Engineer: The target is the small subunit of assimilatory nitrite reductase (NAD(P)H) from Acidobacteriota.

Target sequence: MSWIRITNAADFPLREGRAVTLGGEEIAIFNLGERFLAVSNRCPHRGGPLADGILSGDSVVCPLHAWKVCLTSGEVKRPPEQDACARTFPVKVVDGVVHVQWAAVQAEAA

Starting antibody Fv, numbered sequentially along its heavy (HC) and light (LC) chains: VH: EVQLVESGGGLVQPGGSLRLSCAASGFTFSTAHIHWVRQAPGKGLEWVAVILTGSGTTAYADSVKGRFTISADTSKNTAYLQMNSLRAEDTAVYYCARPDPSLELALAYWGQGTLVTVSS VL: DIQMTQSPSSLSASVGDRVTITCRASQDIYDVFAWYQQKPGKAPKLLIYSADNLQSGVPSRFSGSGSGTDFTLTISSLQPEDFATYYCQQYYETPYTFGQGTKVEIK

Analyst: All structures and binding effects here are computed predictions, not experimental findings.

Engineer: In the first round, would HC L52R hurt how this antibody sticks to the target?

Analyst: Yes, it's predicted to hurt badly. In CDR-H2, the leucine rests against target D52, P63 and L64. Arginine forms a salt bridge with target D52 but leaves the other residues, and HC H33 and HC L105 also lose touch with target P63. The charge pair apparently cannot repay the disturbed nonpolar packing, so the starting design remains the incumbent.

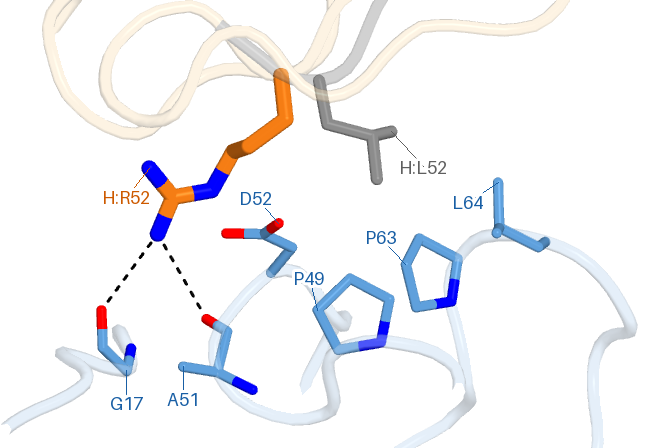
HC L52R near target D52, P63 and L64, with the old side chain gray, the new one orange and target residues blue. Throughout, dashed lines are the polar contacts of just the one model drawn; only those that persist from model to model count as bonds in the text.

Engineer: Is HC S55P/E104D worse at binding than the incumbent?

Analyst: Yes, it is predicted to be far worse. HC S55 in CDR-H2 hydrogen-bonds to target D52 through backbone and side chain, while HC E104 in CDR-H3 touches target V61 and pairs with target K68 and R78. The variant cannot be placed reliably, so its contacts are unknown. Proline lacks a backbone NH and a hydroxyl, and aspartate has less reach; either substitution could be responsible.

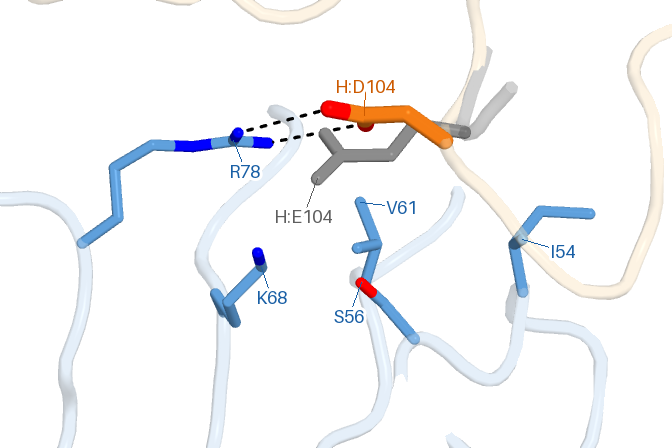
HC E104D with target V61, K68 and R78.

Engineer: After HC T31Q/L52R, how well does the antibody bind?

Analyst: Much less well, the predictions say. HC T31 in CDR-H1 hydrogen-bonds to target E16, but no trustworthy arrangement emerges to show what glutamine does. The arginine is already damaging alone, making it the likelier cause.

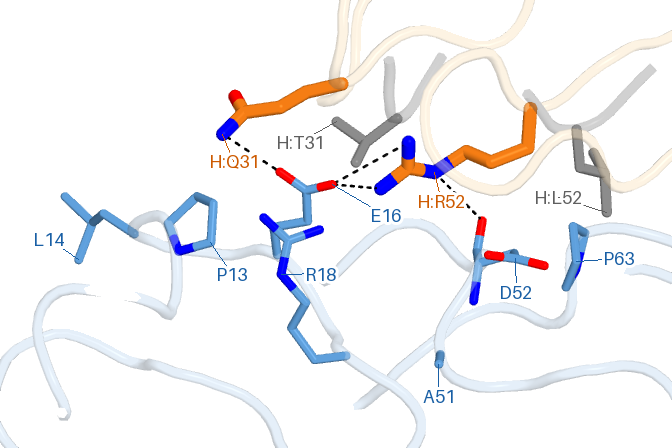
HC T31Q/L52R with target E16, D52 and P63.

Engineer: Tighter or looser after HC L52M/E104D?

Analyst: Looser, as modelled. Methionine keeps the leucine's partners. Aspartate holds the salt bridge to target R78 but loses target K68 and V61, and the backbone hydrogen bond between LC T94 and target L64 disappears. The shorter acid may be the problem, though this round cannot separate the substitutions.

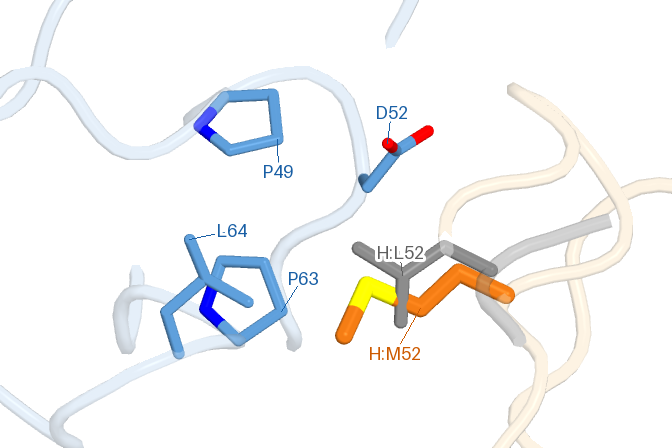
HC L52M beside target D52, P63 and L64.

Engineer: Predict the effect of HC V50I/S55A on complex formation.

Analyst: It is predicted to be disfavoured. HC position 50, in CDR-H2, merely trades a glancing contact with target L64 for one with P63. Alanine keeps the backbone bond to target D52 and replaces HC T57 against target P49, but has no hydroxyl to offer the target's carboxylate. That missing hydrogen bond is a plausible cost.

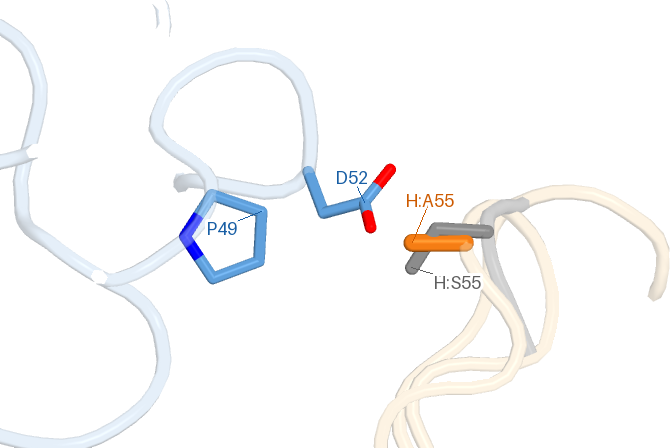
HC S55A beside target P49 and D52.

Engineer: Is HC T31S with LC Y96W better, worse or the same as the incumbent?

Analyst: Better, by prediction, so both substitutions carry forward. Serine preserves threonine's contacts with target E16. In CDR-L3, tryptophan gives up tyrosine's hydrogen bonds to the backbone of target P63 and L64 and only brushes those residues. HC E104 also loses target V61 and K68. These contacts don't explain the gain, and neither substitution can be credited alone.

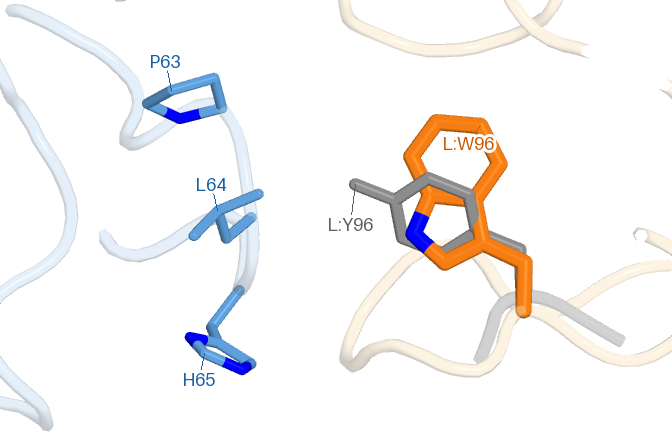
LC Y96W near target P63, L64 and H65.

Engineer: Would HC S55R with LC D31I hurt binding?

Analyst: Yes, it's expected to hurt. Arginine lies against target A19 and D52 and pairs with target E26, but sacrifices serine's hydrogen bonds to target D52. In CDR-L1, isoleucine replaces a salt bridge to target R78 with simple packing. Both substitutions take a polar partner from a charged target residue, which probably outweighs the new contacts.

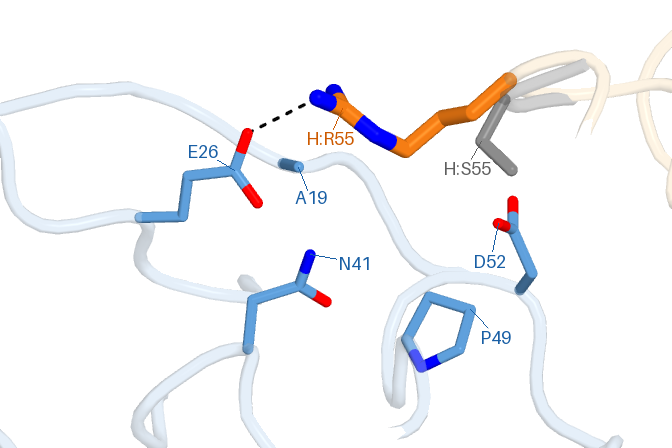
HC S55R among target A19, E26 and D52.

Engineer: Is LC D31E/T94V a worse binder than the incumbent?

Analyst: No, it is predicted to be better and becomes the incumbent. Glutamate retains the salt bridge to target R78, and valine, in CDR-L3, keeps threonine's backbone bond and packing with target L64. Nearby, LC Y30 gains contact with target R78 and LC Y92 gains packing and a backbone bond with target A66, although LC E93 loses a salt bridge to target R46. The light-chain loops may sit better, through either substitution or both.

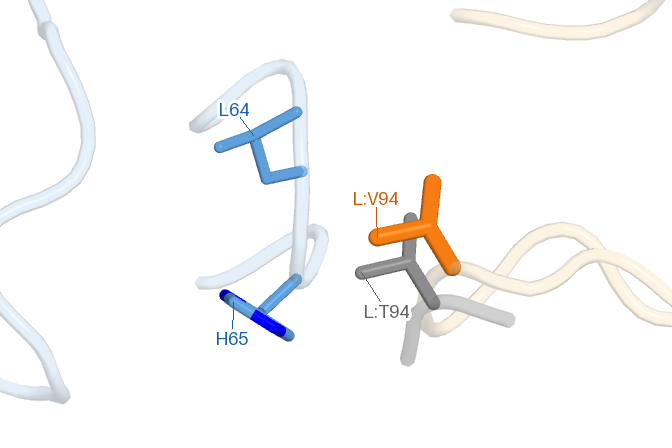
LC T94V beside target L64 and H65.

Engineer: How well does it bind after HC G54K?

Analyst: Better than before, as computed, so the lysine stays. The CDR-H2 glycine only grazes target D52. Lysine lies along that residue, forms a salt bridge with target E16 and hydrogen-bonds to the backbone of target G17 and A51. Its long, flexible side chain seems to deliver a positive amine to an oxygen-rich spot without costing existing contacts.

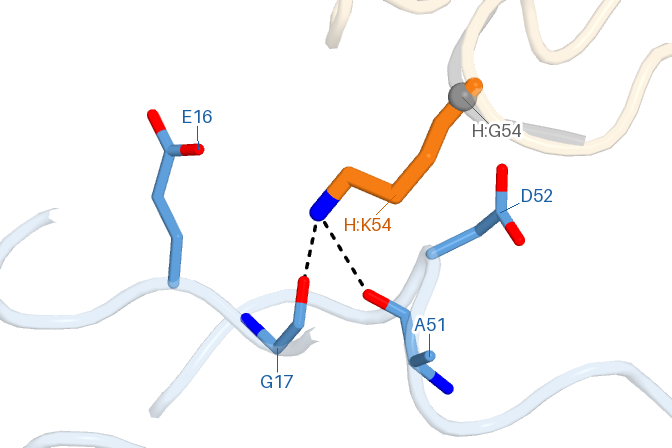
HC G54K among target E16, G17, A51 and D52.

Engineer: Tighter or looser with HC S55A alone?

Analyst: The prediction is looser. The backbone bond to target D52 survives, but the side-chain bond goes, as do the contacts of HC T57 with target P49 and LC V32 with target A66. With the substitution isolated, this round suggests that the serine hydroxyl itself matters.

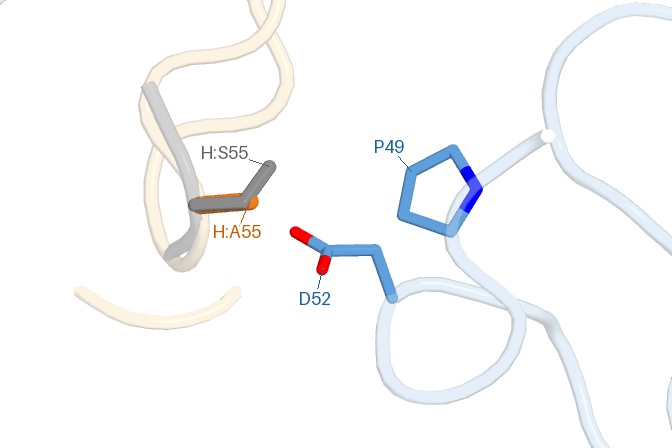
HC S55A with target P49 and D52.

Engineer: What does HC S31D with LC Y92Q do to complex formation?

Analyst: It is predicted to disfavour it. Aspartate replaces a hydrogen bond to target E16 with a negative charge beside that acid. In CDR-L3, glutamine loses tyrosine's backbone bond to target A66 and its hydrogen bond to target W67, bonding to the backbone of target H65 instead. Charge repulsion and a less secure loop could both contribute.

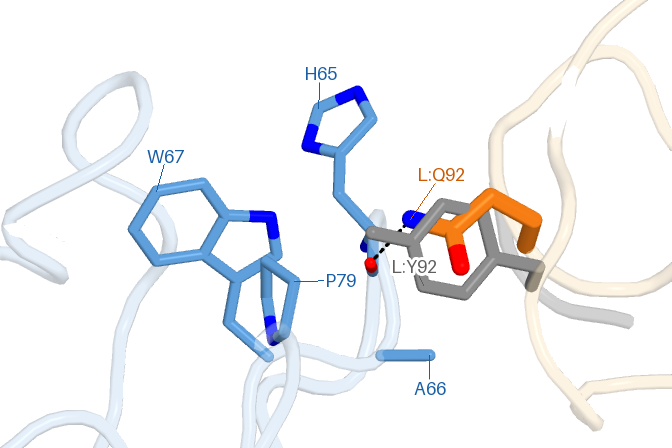
LC Y92Q near target H65, A66 and W67.

Engineer: Is HC L52T better, worse or the same?

Analyst: About the same in predicted binding, so the incumbent keeps leucine, which now touches target P49, D52 and P63. Threonine gives up target P49, keeps the others and adds a hydrogen bond to target D52. The trade appears even, suggesting that a compact polar residue fits here too.

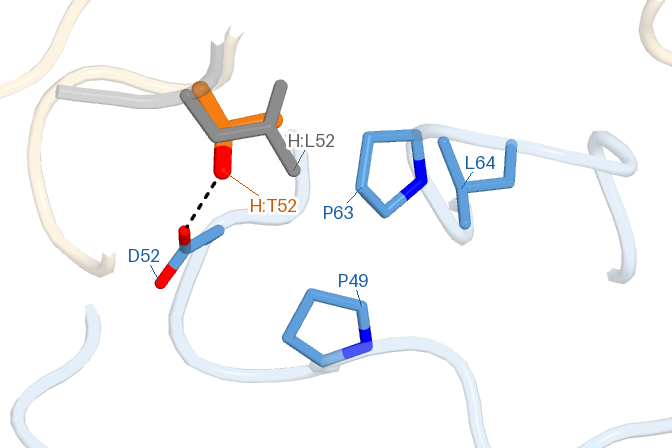
HC L52T beside target P49, D52 and P63.

Engineer: Would HC S31T with LC V32L hurt how it sticks?

Analyst: Yes, it's predicted to hurt. The restored threonine loses serine's hydrogen bond and scarcely reaches target E16. In CDR-L1, leucine touches target A66 and R78 as valine does, but LC Y30 loses target R78, and HC K54 loses its salt bridge to target E16. Added bulk may shift these neighbours, though the blame can't be divided.

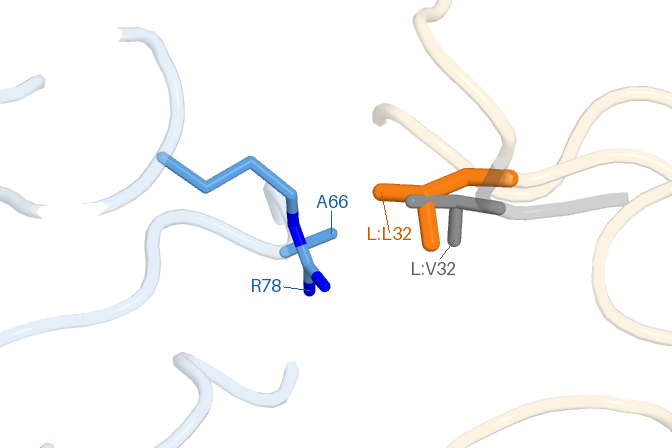
LC V32L beside target A66 and R78.

Engineer: Does HC L52R/K54R bind worse than the incumbent?

Analyst: Yes, the modelled binding is worse. Both arginines pair with target E16, and HC R52 also pairs with target D52. However, leucine's packing against target P49 and P63 disappears, along with lysine's bonds to the backbone of target G17 and A51 and the backbone bond from HC S55 to target D52. Extra salt bridges seem a poor replacement for a close fit.

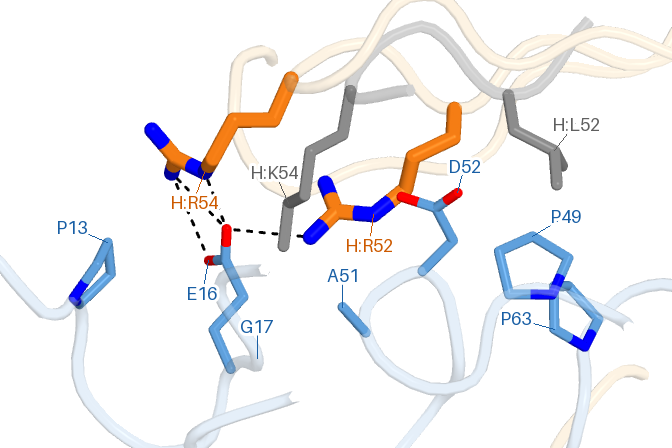
HC L52R/K54R with target E16, G17, A51, D52 and P63.

Engineer: After HC V50I alone, how well does it bind?

Analyst: About as well as before, by prediction, so valine stays. Valine skims target L64, and isoleucine only skims target P63 and L64. This points to HC S55A as the liability in their earlier pairing. HC K54 also loses its salt bridge to target E16 without evident cost, so its other contacts may matter more.

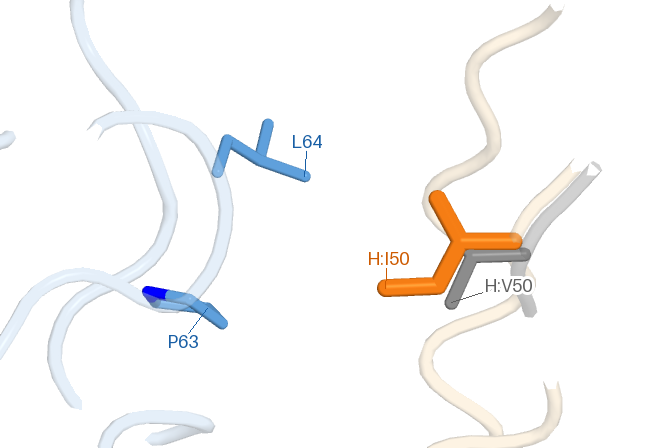
HC V50I near target P63 and L64.

Engineer: Which design is best overall?

Analyst: The incumbent carrying HC T31S/G54K and LC D31E/T94V/Y96W. It is predicted to bind far better than the start, with a confidently modelled interface.

Final sequence: VH: EVQLVESGGGLVQPGGSLRLSCAASGFTFSSAHIHWVRQAPGKGLEWVAVILTKSGTTAYADSVKGRFTISADTSKNTAYLQMNSLRAEDTAVYYCARPDPSLELALAYWGQGTLVTVSS VL: DIQMTQSPSSLSASVGDRVTITCRASQDIYEVFAWYQQKPGKAPKLLIYSADNLQSGVPSRFSGSGSGTDFTLTISSLQPEDFATYYCQQYYEVPWTFGQGTKVEIK

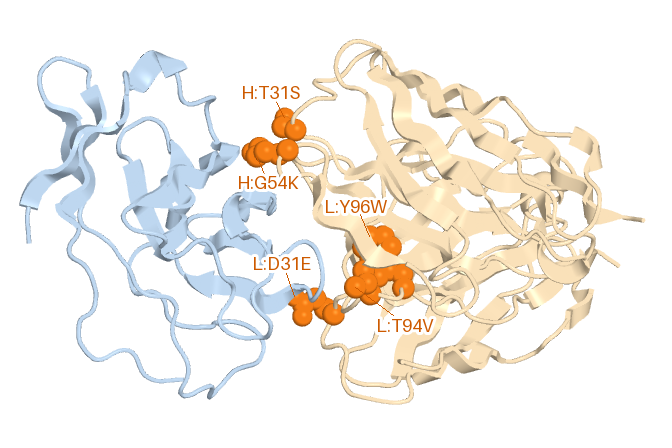
The whole final complex, with the target pale blue, the binder pale orange and side chains that differ from the start as orange spheres.

Engineer: What does this target want from a binder?

Analyst: Around target E16 and D52, the predictions favour well-placed hydrogen-bond donors: serine at HC 55 for the D52 carboxylate, and lysine at HC 54 for the nearby target backbone. HC S31 and HC H33 add hydrogen bonds there. HC 52 suits leucine or threonine, both touching target P63, while HC L105, never varied, covers target I54, V61, P63 and A66.

On the light chain, they favour an acid at LC 31 facing target R78, flanked by LC Y30 and LC V32, with LC Y92 and LC V94 bonding to the target backbone at A66 and L64. These preferences are less certain, because every light-chain substitution comes paired with another change.

The predictions argue against arginine at HC 52 and against replacing serine at HC 55. More tentatively, they disfavour an acid at HC 31, a shorter acid at HC 104 and more bulk at LC 32. A new salt bridge looks worthwhile only when the existing packing and hydrogen bonds survive.